The surface this nanobody covers lies on a YlxR family protein from Mesomycoplasma. It is made up of two helical stretches and the short tail that ends the chain, and it mixes aromatic and aliphatic side chains with charged ones.

The target sequence, which may be one domain of the protein: MKNNKSYSRKCIFTGEILEIDKLLRFTKNKSNIVIFDKDKNLQGRGSYLKNDFEIVTKALDKKSFNRSFKMNISKENYEELRKEVILFYGKN

The starting nanobody, 122 residues long: QVQLQESGGGLVQAGGSLRLSCAASGTIGIILLMGWYRQAPGKERELVASITNRGNTAYADSVKGRFTISRDNAKNTVYLQMNSLKPEDTAVYYCAVTGLSPDNPDDVNEYWGQGTQVTVSS

The predicted pose of the binder on its target:
Amino acid sequence: MKNNKSYSRKCIFTGEILEIDKLLRFTKNKSNIVIFDKDKNLQGRGSYLKNDFEIVTKALDKKSFNRSFKMNISKENYEELRKEVILFYGKN
Amino acid sequence: QVQLQESGGGLVQAGGSLRLSCAASGTIGIILLMGWYRQAPGKERELVASITNRGNTAYADSVKGRFTISRDNAKNTVYLQMNSLKPEDTAVYYCAVTGLSPDNPDDVNEYWGQGTQVTVSS
């Protein structure tokens, strides 16, 4: 759900409730592929991680999206997400 | 085409220190992440520490406060300072580098070193 107002979500790894500008958003598409939603503009259910390289790295290593999206997410999907995260933090 | 040269491993007494180095050379695009993984016999390979080209770091809980990762971007070299070493730190340590392909900047490639043995005795 998108609007112009600030809102808060729970980081699925740390349990912290943070304002959306301190979070990274991930969503699942129609093919059950988890997507890094860098601009927070994609449709669908979101899972959120604190915008912190260490937290995101650990969350991917622990396959945290399996629980939050209630499915077994492929190794290949996690590998792609890891590359996108590395790119996000390296380029920013 | 990319070579990773690891150094600094060896045998050390518990409580001692070692400094690992890994220099990346060859046809490397922009290096985004450098880091260290380790694998003890019978165990899965695990992240020890990593550092982005912008200085973001990640550490395994088991090494936080004892190990420090750093990099020299001019030399394409990553370092791991390992203090207060414990026998549980005994493993083969692998350097890993992730970067953009020089031929296609949309491609992210990962390169691995051959590994260096660290042995911590009681």
């Amino acid at each position: 759900m998108k609007n112009n107002k600030s809102y808060s979500r729970k980081c699925i790894f740390t349990g912290e409730i943070l304002e959306i500008d301190k979070l990274l958003r991930f969503t699942k598409n129609k093919s059950n592929i988890v997507i890094f939603d860098k601009d927070k503009n994609l449709q669908g259910r979101g899972s959120y991680l604190k915008n912190d390289f260490e937290i995101v790295t650990k969350a991917l290593d622990k396959k945290s999206f399996n629980r939050s999206f209630k499915m077994n997410i492929s190794k290949e999907n996690y590998e792609e997400l890891r590359k996108e995260v590395i790119l996000f933090y390296g380029k920013n | 085409q990319v070579q990773l040269q690891e150094s600094g491993g060896g045998l050390v007494q518990a409580g001692g220190s070692l400094r690992l180095s890994c220099a990346a050379s060859g046809t490397i695009g922009i290096i985004l992440l450098m880091g260290w993984y380790r694998q003890a016999p019978g165990k899965e390979r695990e992240l020890v520490a990593s550092i982005t080209n912008r200085g973001n770091t990640a550490y395994a809980d088991s090494v936080k406060g004892r190990f420090t990762i750093s990099r020299d971007n001019a030399k394409n070299t990553v370092y791991l300072q390992m203090n207060s070493l414990k026998p549980e730190d005994t493993a083969v340590y692998y350097c890993a580098v992730t970067g953009l392909s020089p031929d296609n900047p949309d491609d992210v490639n990962e390169y691995w070193g051959q590994g260096t043995q660290v042995t911590v005795s009681s």

Every structure and every change in binding described here comes from computation, and none has been measured in the lab. Residues are numbered sequentially along each chain, so the nanobody's numbers do not follow an antibody numbering scheme.

In the starting model, the binder's CDR2 lies over the target's Phe53, Glu54 and Thr57 and also reaches Gly90 and Asn92. CDR1 rests against the target's Phe53, Ile86, Leu87 and Gly90, and CDR3 meets its Arg82, Lys83 and Ile86. A script chooses the substitutions. Each design is compared with the parent sequence, meaning the best one found up to that point.

The first design changes Leu32 to Glu in CDR1. Judged against the parent sequence, it is predicted to bind far more weakly. The leucine nestles against the target's Ile86, Leu87 and Gly90, whereas the glutamate version yields no reliable model of the complex. The likely problem is that a carboxylate must give up water to enter this nonpolar patch and gets little in return.

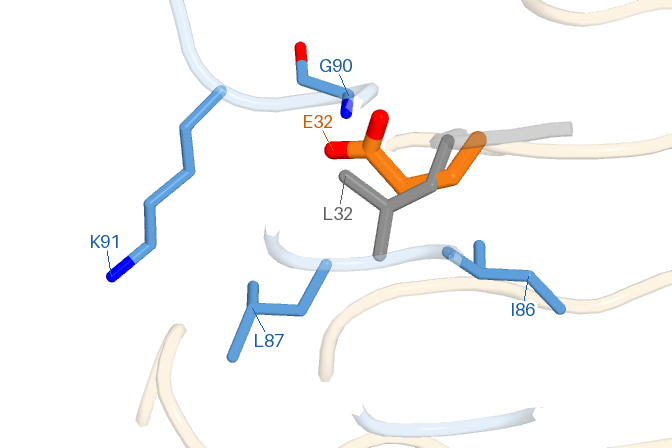
Binder Leu32 to Glu beside the target's Ile86, Leu87, Gly90 and Lys91, with the old side chain in gray, the new one in orange and target residues in blue. Dashes in these pictures mark polar contacts in a single prediction; a bond that most other predictions lack is treated as absent in the text.

With Glu110 changed to Asp in CDR3, predicted binding appears enhanced. Both acids form a salt bridge with the target's Arg82, though the shorter aspartate also sits near the like charge of the target's Glu79. Elsewhere, the binder's Val108 gains a backbone hydrogen bond to the target's Lys83, while framework Tyr37 loses its hydrogen bond to Arg82. This mixed exchange does not clearly explain the gain. Asp110 joins the parent sequence.

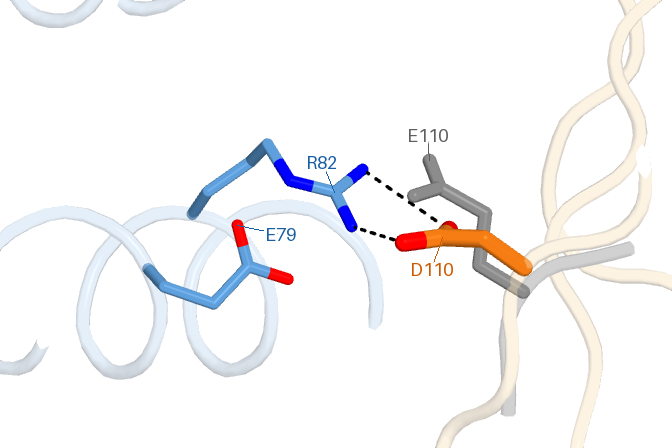
Binder Glu110 to Asp, with the target's Glu79 and Arg82.

Next comes Arg54 to Lys in CDR2, together with Val108 to Leu and Asp110 to Glu in CDR3. The set leaves predicted affinity about where it was. Arg54 lies against the target's Gly90 and Asn92 and hydrogen bonds to the backbone of its Lys91, while lysine only grazes the tail. Leu108 spreads from the target's Lys83 onto Ile86 and Leu87 but gives up the backbone hydrogen bond, and Glu110 keeps the salt bridge. Gains and losses may cancel, and the parent sequence stays.

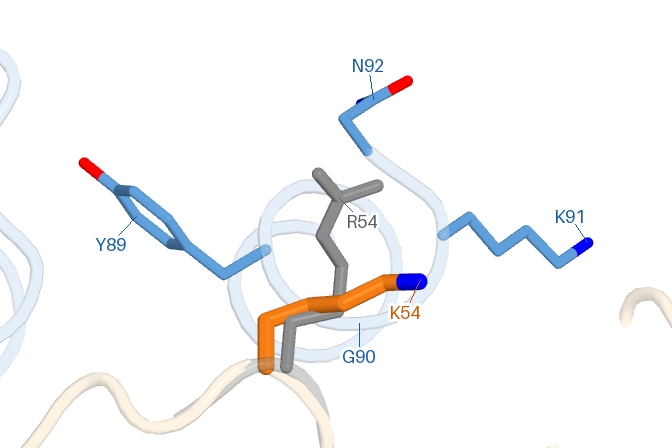
Binder Arg54 to Lys, with the target's Tyr89, Gly90, Lys91 and Asn92.

If the binder acquires Leu32 to Tyr, Ala58 to Lys and Leu100 to Ile, one in each CDR, the complex is expected to be far less stable. No dependable binding mode emerges. In the parent, Leu32 fills the patch at the target's Ile86 and Leu87, Ala58 sits against its Phe53, Glu54 and Thr57, and Leu100 is only at the fringe. Tyrosine and lysine both add bulk where the surfaces already meet, so crowding is plausible, but no single substitution can be blamed.

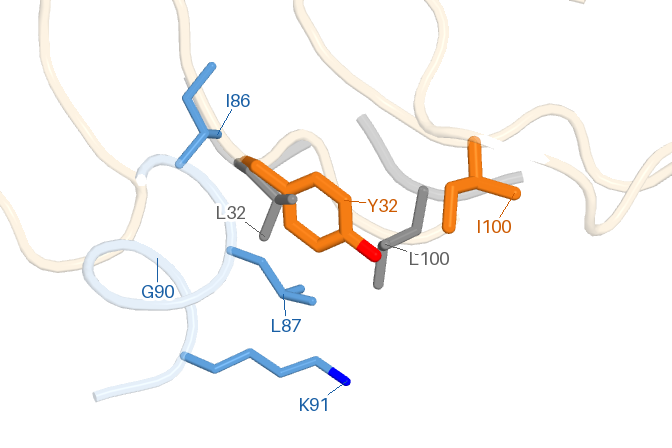
Binder Leu32 to Tyr and Leu100 to Ile, laid onto the parent's pose, with the target's Ile86, Leu87, Gly90 and Lys91.

Leu33 to Arg, in the binder's CDR1, greatly weakens predicted binding. The leucine spans the target's Phe53 and Ile86, linking the two helical stretches. With arginine there, the binder cannot be placed with any certainty. A long, positively charged side chain probably fits this nonpolar spot badly, especially with the target's own Arg82 nearby.

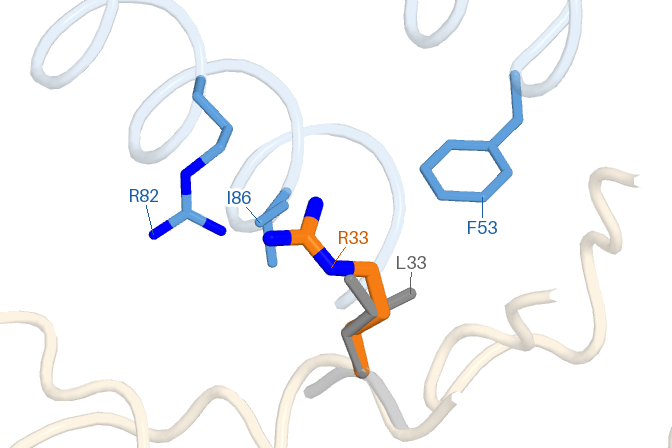
Binder Leu33 to Arg, laid onto the parent's pose, with the target's Phe53, Arg82 and Ile86.

Another design combines Arg54 to Tyr and Asn56 to Ser in CDR2 with Leu100 to Val in CDR3. Relative to the parent sequence, it shows sharply diminished binding in the prediction. The parent uses Arg54 to hold the target's tail and Asn56 to touch its Phe53, while Leu100 makes little contact. A rigid ring and a shorter side chain could disturb both CDR2 contacts at once, but there is no trustworthy model to check this against.

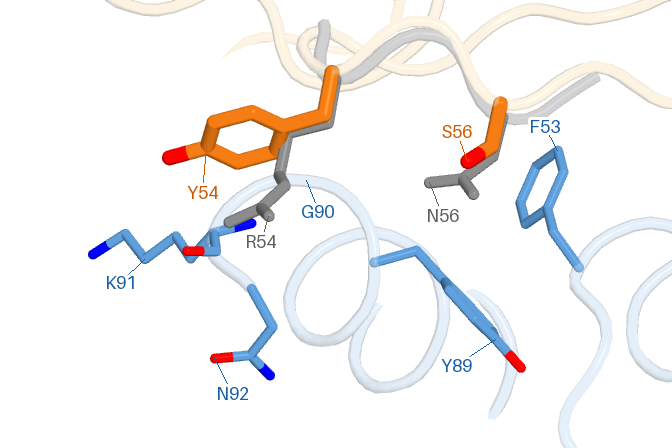
Binder Arg54 to Tyr and Asn56 to Ser, laid onto the parent's pose, with the target's Phe53 and Tyr89 through Asn92.

In the presence of Arg54 to Asp alone, modelled binding appears diminished. Arginine's hold on the target's tail gives way to a light brush against Tyr89 and Asn92. Aspartate's short side chain cannot donate a hydrogen bond to a backbone carbonyl. Since lysine was tolerated in an earlier combination despite making little contact, the reversal of charge may matter as much as the lost reach.

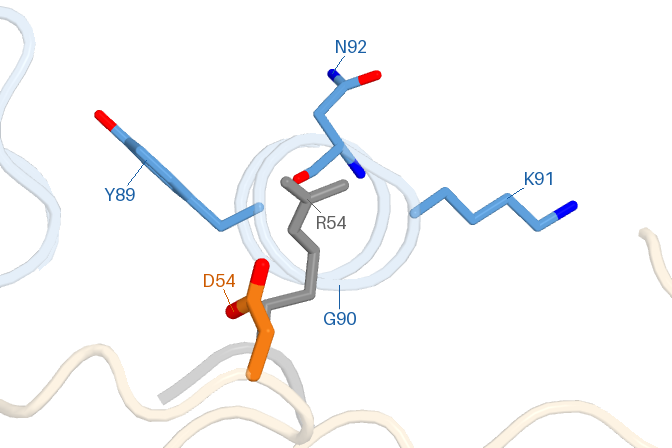
Binder Arg54 to Asp, with the target's Tyr89 through Asn92.

Leu33 to Gly greatly weakens predicted affinity, and no convincing complex forms in the model. Glycine has no side chain to lay against the target's Phe53 and Ile86, so it probably leaves a gap, and it may loosen CDR1 as well.

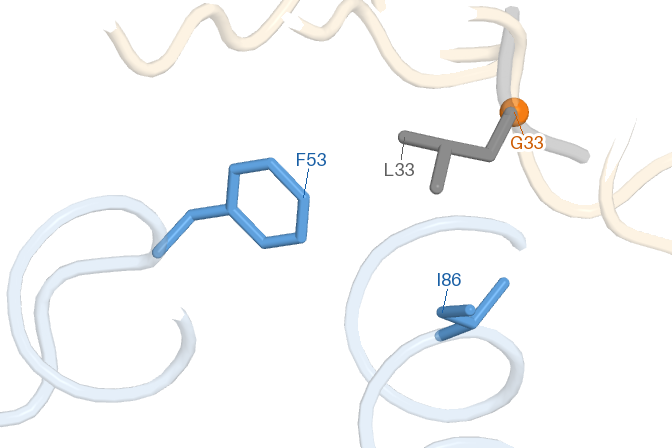
Binder Leu33 to Gly, laid onto the parent's pose, with the target's Phe53 and Ile86.

Assuming the binder takes on Arg54 to Lys along with Thr98 to Val and Ser101 to Asn in CDR3, the complex is predicted to be more stable. Lys54 again only skims the tail, and position 101 has no lasting contact before or after. Val98 sits on the target's Ile86 as threonine did, but with a methyl in place of a hydroxyl, which should suit a nonpolar neighbor.

The framework also engages: the binder's Glu44 forms a salt bridge with the target's Lys63, and its Leu47 meets the target's Thr57 and Asp61. A few contacts fade, including Val108's backbone hydrogen bond. The credit cannot be divided among the three substitutions, and all enter the parent sequence.

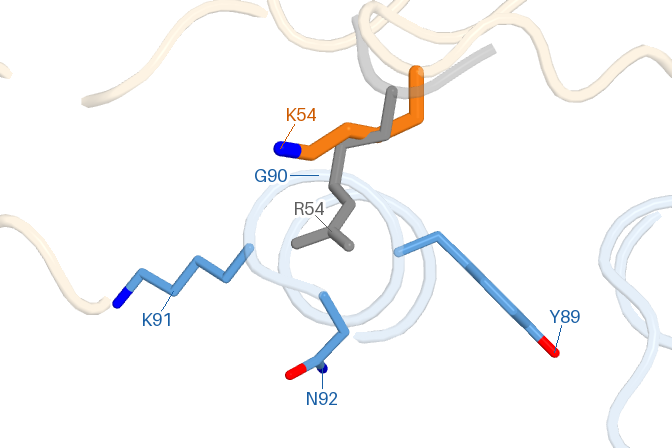
Binder Arg54 to Lys, with the target's Tyr89 through Asn92.

Asn56 to Phe in CDR2 leaves computed binding essentially as it is. Either side chain leans on the target's Phe53, so the ring finds no new partner, and the binder's Asn53 loses its hydrogen bond to the target's Gly90 backbone. The substitution is not kept.

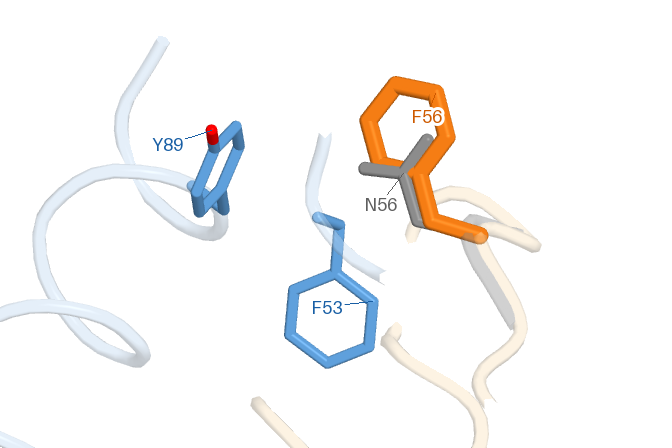
Binder Asn56 to Phe, with the target's Phe53 and Tyr89.

Judged against the parent sequence, Asn53 to Arg, Lys54 to Arg and Asn56 to Phe together confer little change in predicted binding. Arg54 regains a hold on the target's tail and Phe56 reaches its Tyr89, but Arg53 lacks asparagine's hydrogen bond to Gly90. The framework contacts from Glu44 and Leu47 also disappear, perhaps offsetting the gains in CDR2. The parent stays.

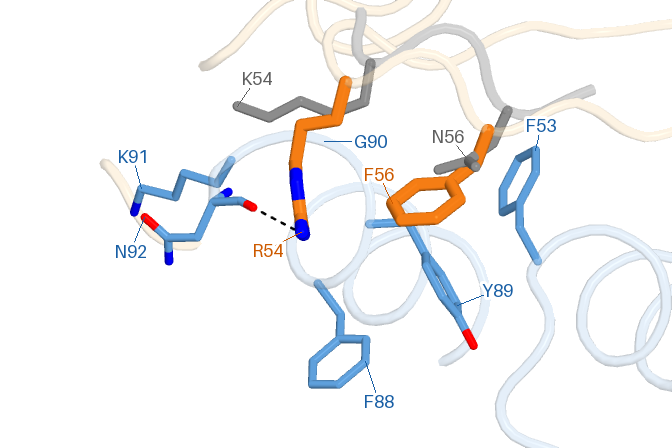
Binder Lys54 to Arg and Asn56 to Phe, with the target's Phe53 and Phe88 through Asn92.

With Val98 changed to Pro, predicted binding appears greatly diminished. Valine rests on the target's Ile86, which proline hardly reaches. Proline also constrains the backbone and may reshape CDR3. A few contacts appear elsewhere, but those of framework Glu44 and Leu47 are lost.

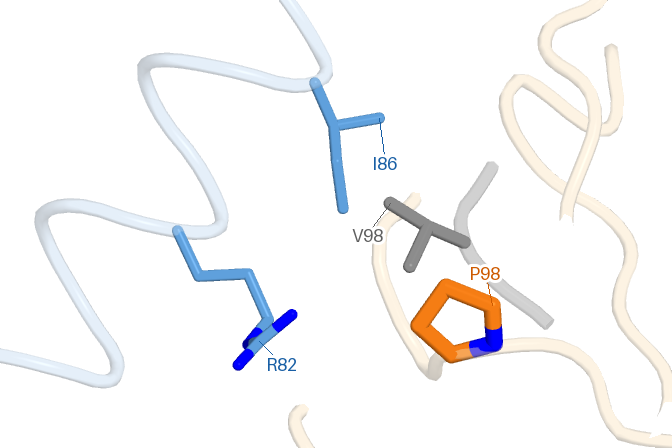
Binder Val98 to Pro, with the target's Arg82 and Ile86.

Thr52 to Leu in CDR2 improves predicted affinity. Threonine touches only the target's Phe53, while leucine spans both Phe53 and Tyr89. A longer nonpolar side chain seems well suited to these two aromatic rings. The binder's Lys54 also gains a hydrogen bond to the Tyr89 backbone, and Leu52 joins the parent sequence.

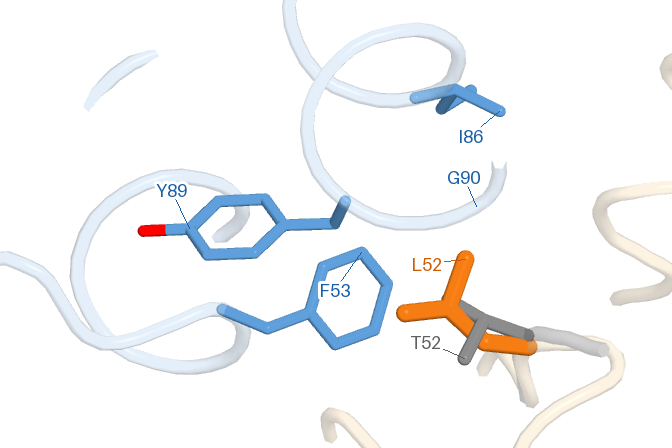
Binder Thr52 to Leu, with the target's Phe53, Ile86, Tyr89 and Gly90.

If the binder acquires Leu33 to Gln, the complex is expected to be about as stable as before. Glutamine keeps the contact with the target's Ile86 but loses Phe53, which the binder's Ser50 now touches. Unlike arginine or glycine, it is both neutral and close to leucine in size, which may explain the tolerance, though Leu52 might also be compensating. The parent keeps Leu33.

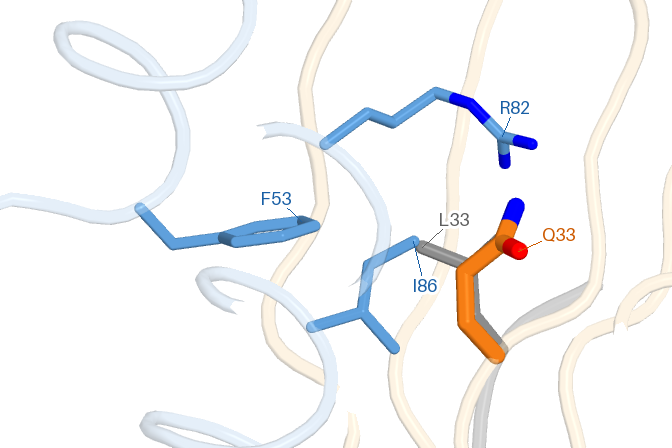
Binder Leu33 to Gln, with the target's Phe53, Arg82 and Ile86.

Thr57 to Arg and Ala58 to Leu in CDR2, with Ala96 to Asp in CDR3, greatly weaken predicted binding. Arg57 loses even threonine's faint contact, but Leu58 extends to the target's Lys58 and Asp96 forms a salt bridge with its Arg82. Meanwhile, the binder's Leu47, Asn56 and Tyr59 each lose a contact. The larger residue at 58 may be wedging the surfaces apart, though this design does not isolate it.

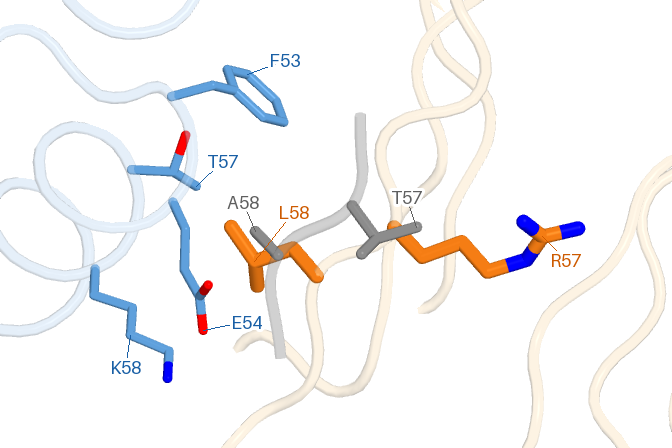
Binder Ala58 to Leu and Thr57 to Arg, with the target's Phe53, Glu54, Thr57 and Lys58.

Against the parent sequence, Leu52 to Thr, Val98 to Thr and Pro105 to Ser confer diminished binding in the prediction. Thr52 no longer reaches the target's Tyr89, Thr98 still touches its Ile86, and Ser105 in CDR3 keeps proline's backbone hydrogen bond to its Lys91. Framework Tyr37 and Leu47 lose contacts too. The result fits the earlier gain from Leu52, although the other two substitutions may contribute.

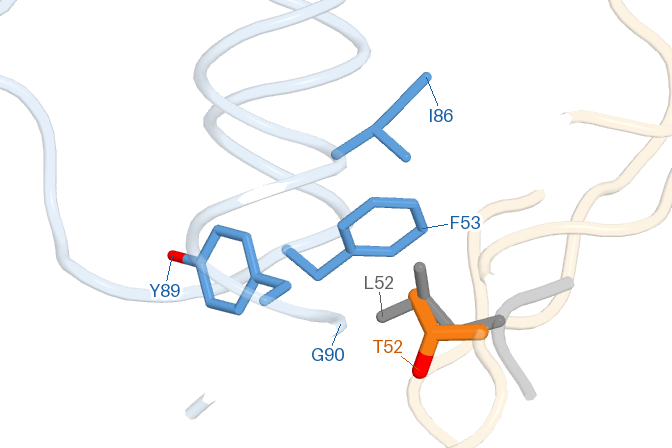
Binder Leu52 to Thr, with the target's Phe53, Ile86, Tyr89 and Gly90.

In the presence of Ala58 to His, modelled binding appears far weaker. Alanine tucks against the target's Phe53, Glu54 and Thr57, whereas histidine lies on Thr57 and Lys58 and hydrogen bonds to the target's Asp61. New salt bridges form elsewhere, but the binder's Leu47 loses its grip on that helix. All three designs with a larger residue at 58 fare much worse, suggesting there is little room here.

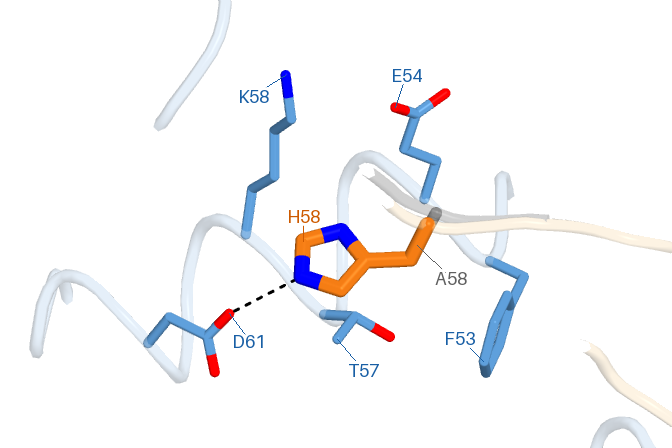
Binder Ala58 to His, with the target's Phe53, Glu54, Thr57, Lys58 and Asp61.

The best design overall carries Thr52 to Leu, Arg54 to Lys, Thr98 to Val, Ser101 to Asn and Glu110 to Asp. It is predicted to bind far better than the starting nanobody, with a confidently modelled interface.

Its sequence: QVQLQESGGGLVQAGGSLRLSCAASGTIGIILLMGWYRQAPGKERELVASILNKGNTAYADSVKGRFTISRDNAKNTVYLQMNSLKPEDTAVYYCAVVGLNPDNPDDVNDYWGQGTQVTVSS

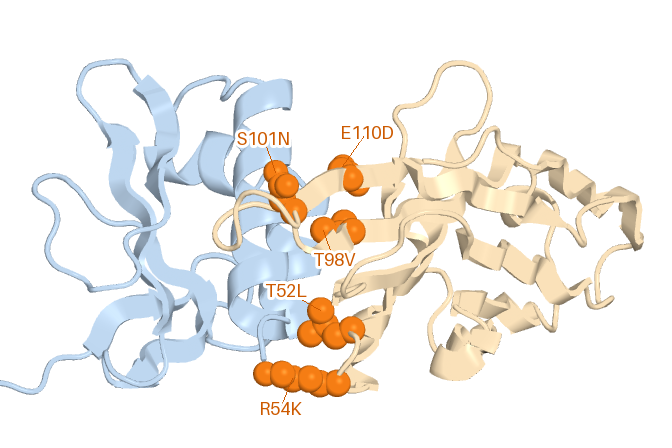
The whole final complex, with the target in pale blue, the binder in pale orange and the side chains that differ from the start as orange spheres.

The predictions favor a binder that covers the target's Phe53, Ile86, Leu87 and Tyr89 with medium-sized nonpolar side chains: leucines at binder positions 32, 33 and 52, and valine at 98. Position 33 also accepts glutamine once Leu52 is present. Position 58 does best as a small alanine, close against the helix. Around this core, the models favor lysine or arginine at 54, facing the target's tail, and an acid at 110, preferably aspartate, paired with the target's Arg82. Framework contacts from Glu44 and Leu47 accompany the best designs.

The changes they disfavor are a charge at 32 or 33, glycine at 33, aspartate at 54, proline at 98 and extra bulk at 58. On this target, a new salt bridge or hydrogen bond does not appear to make up for disturbing the close fit of the core.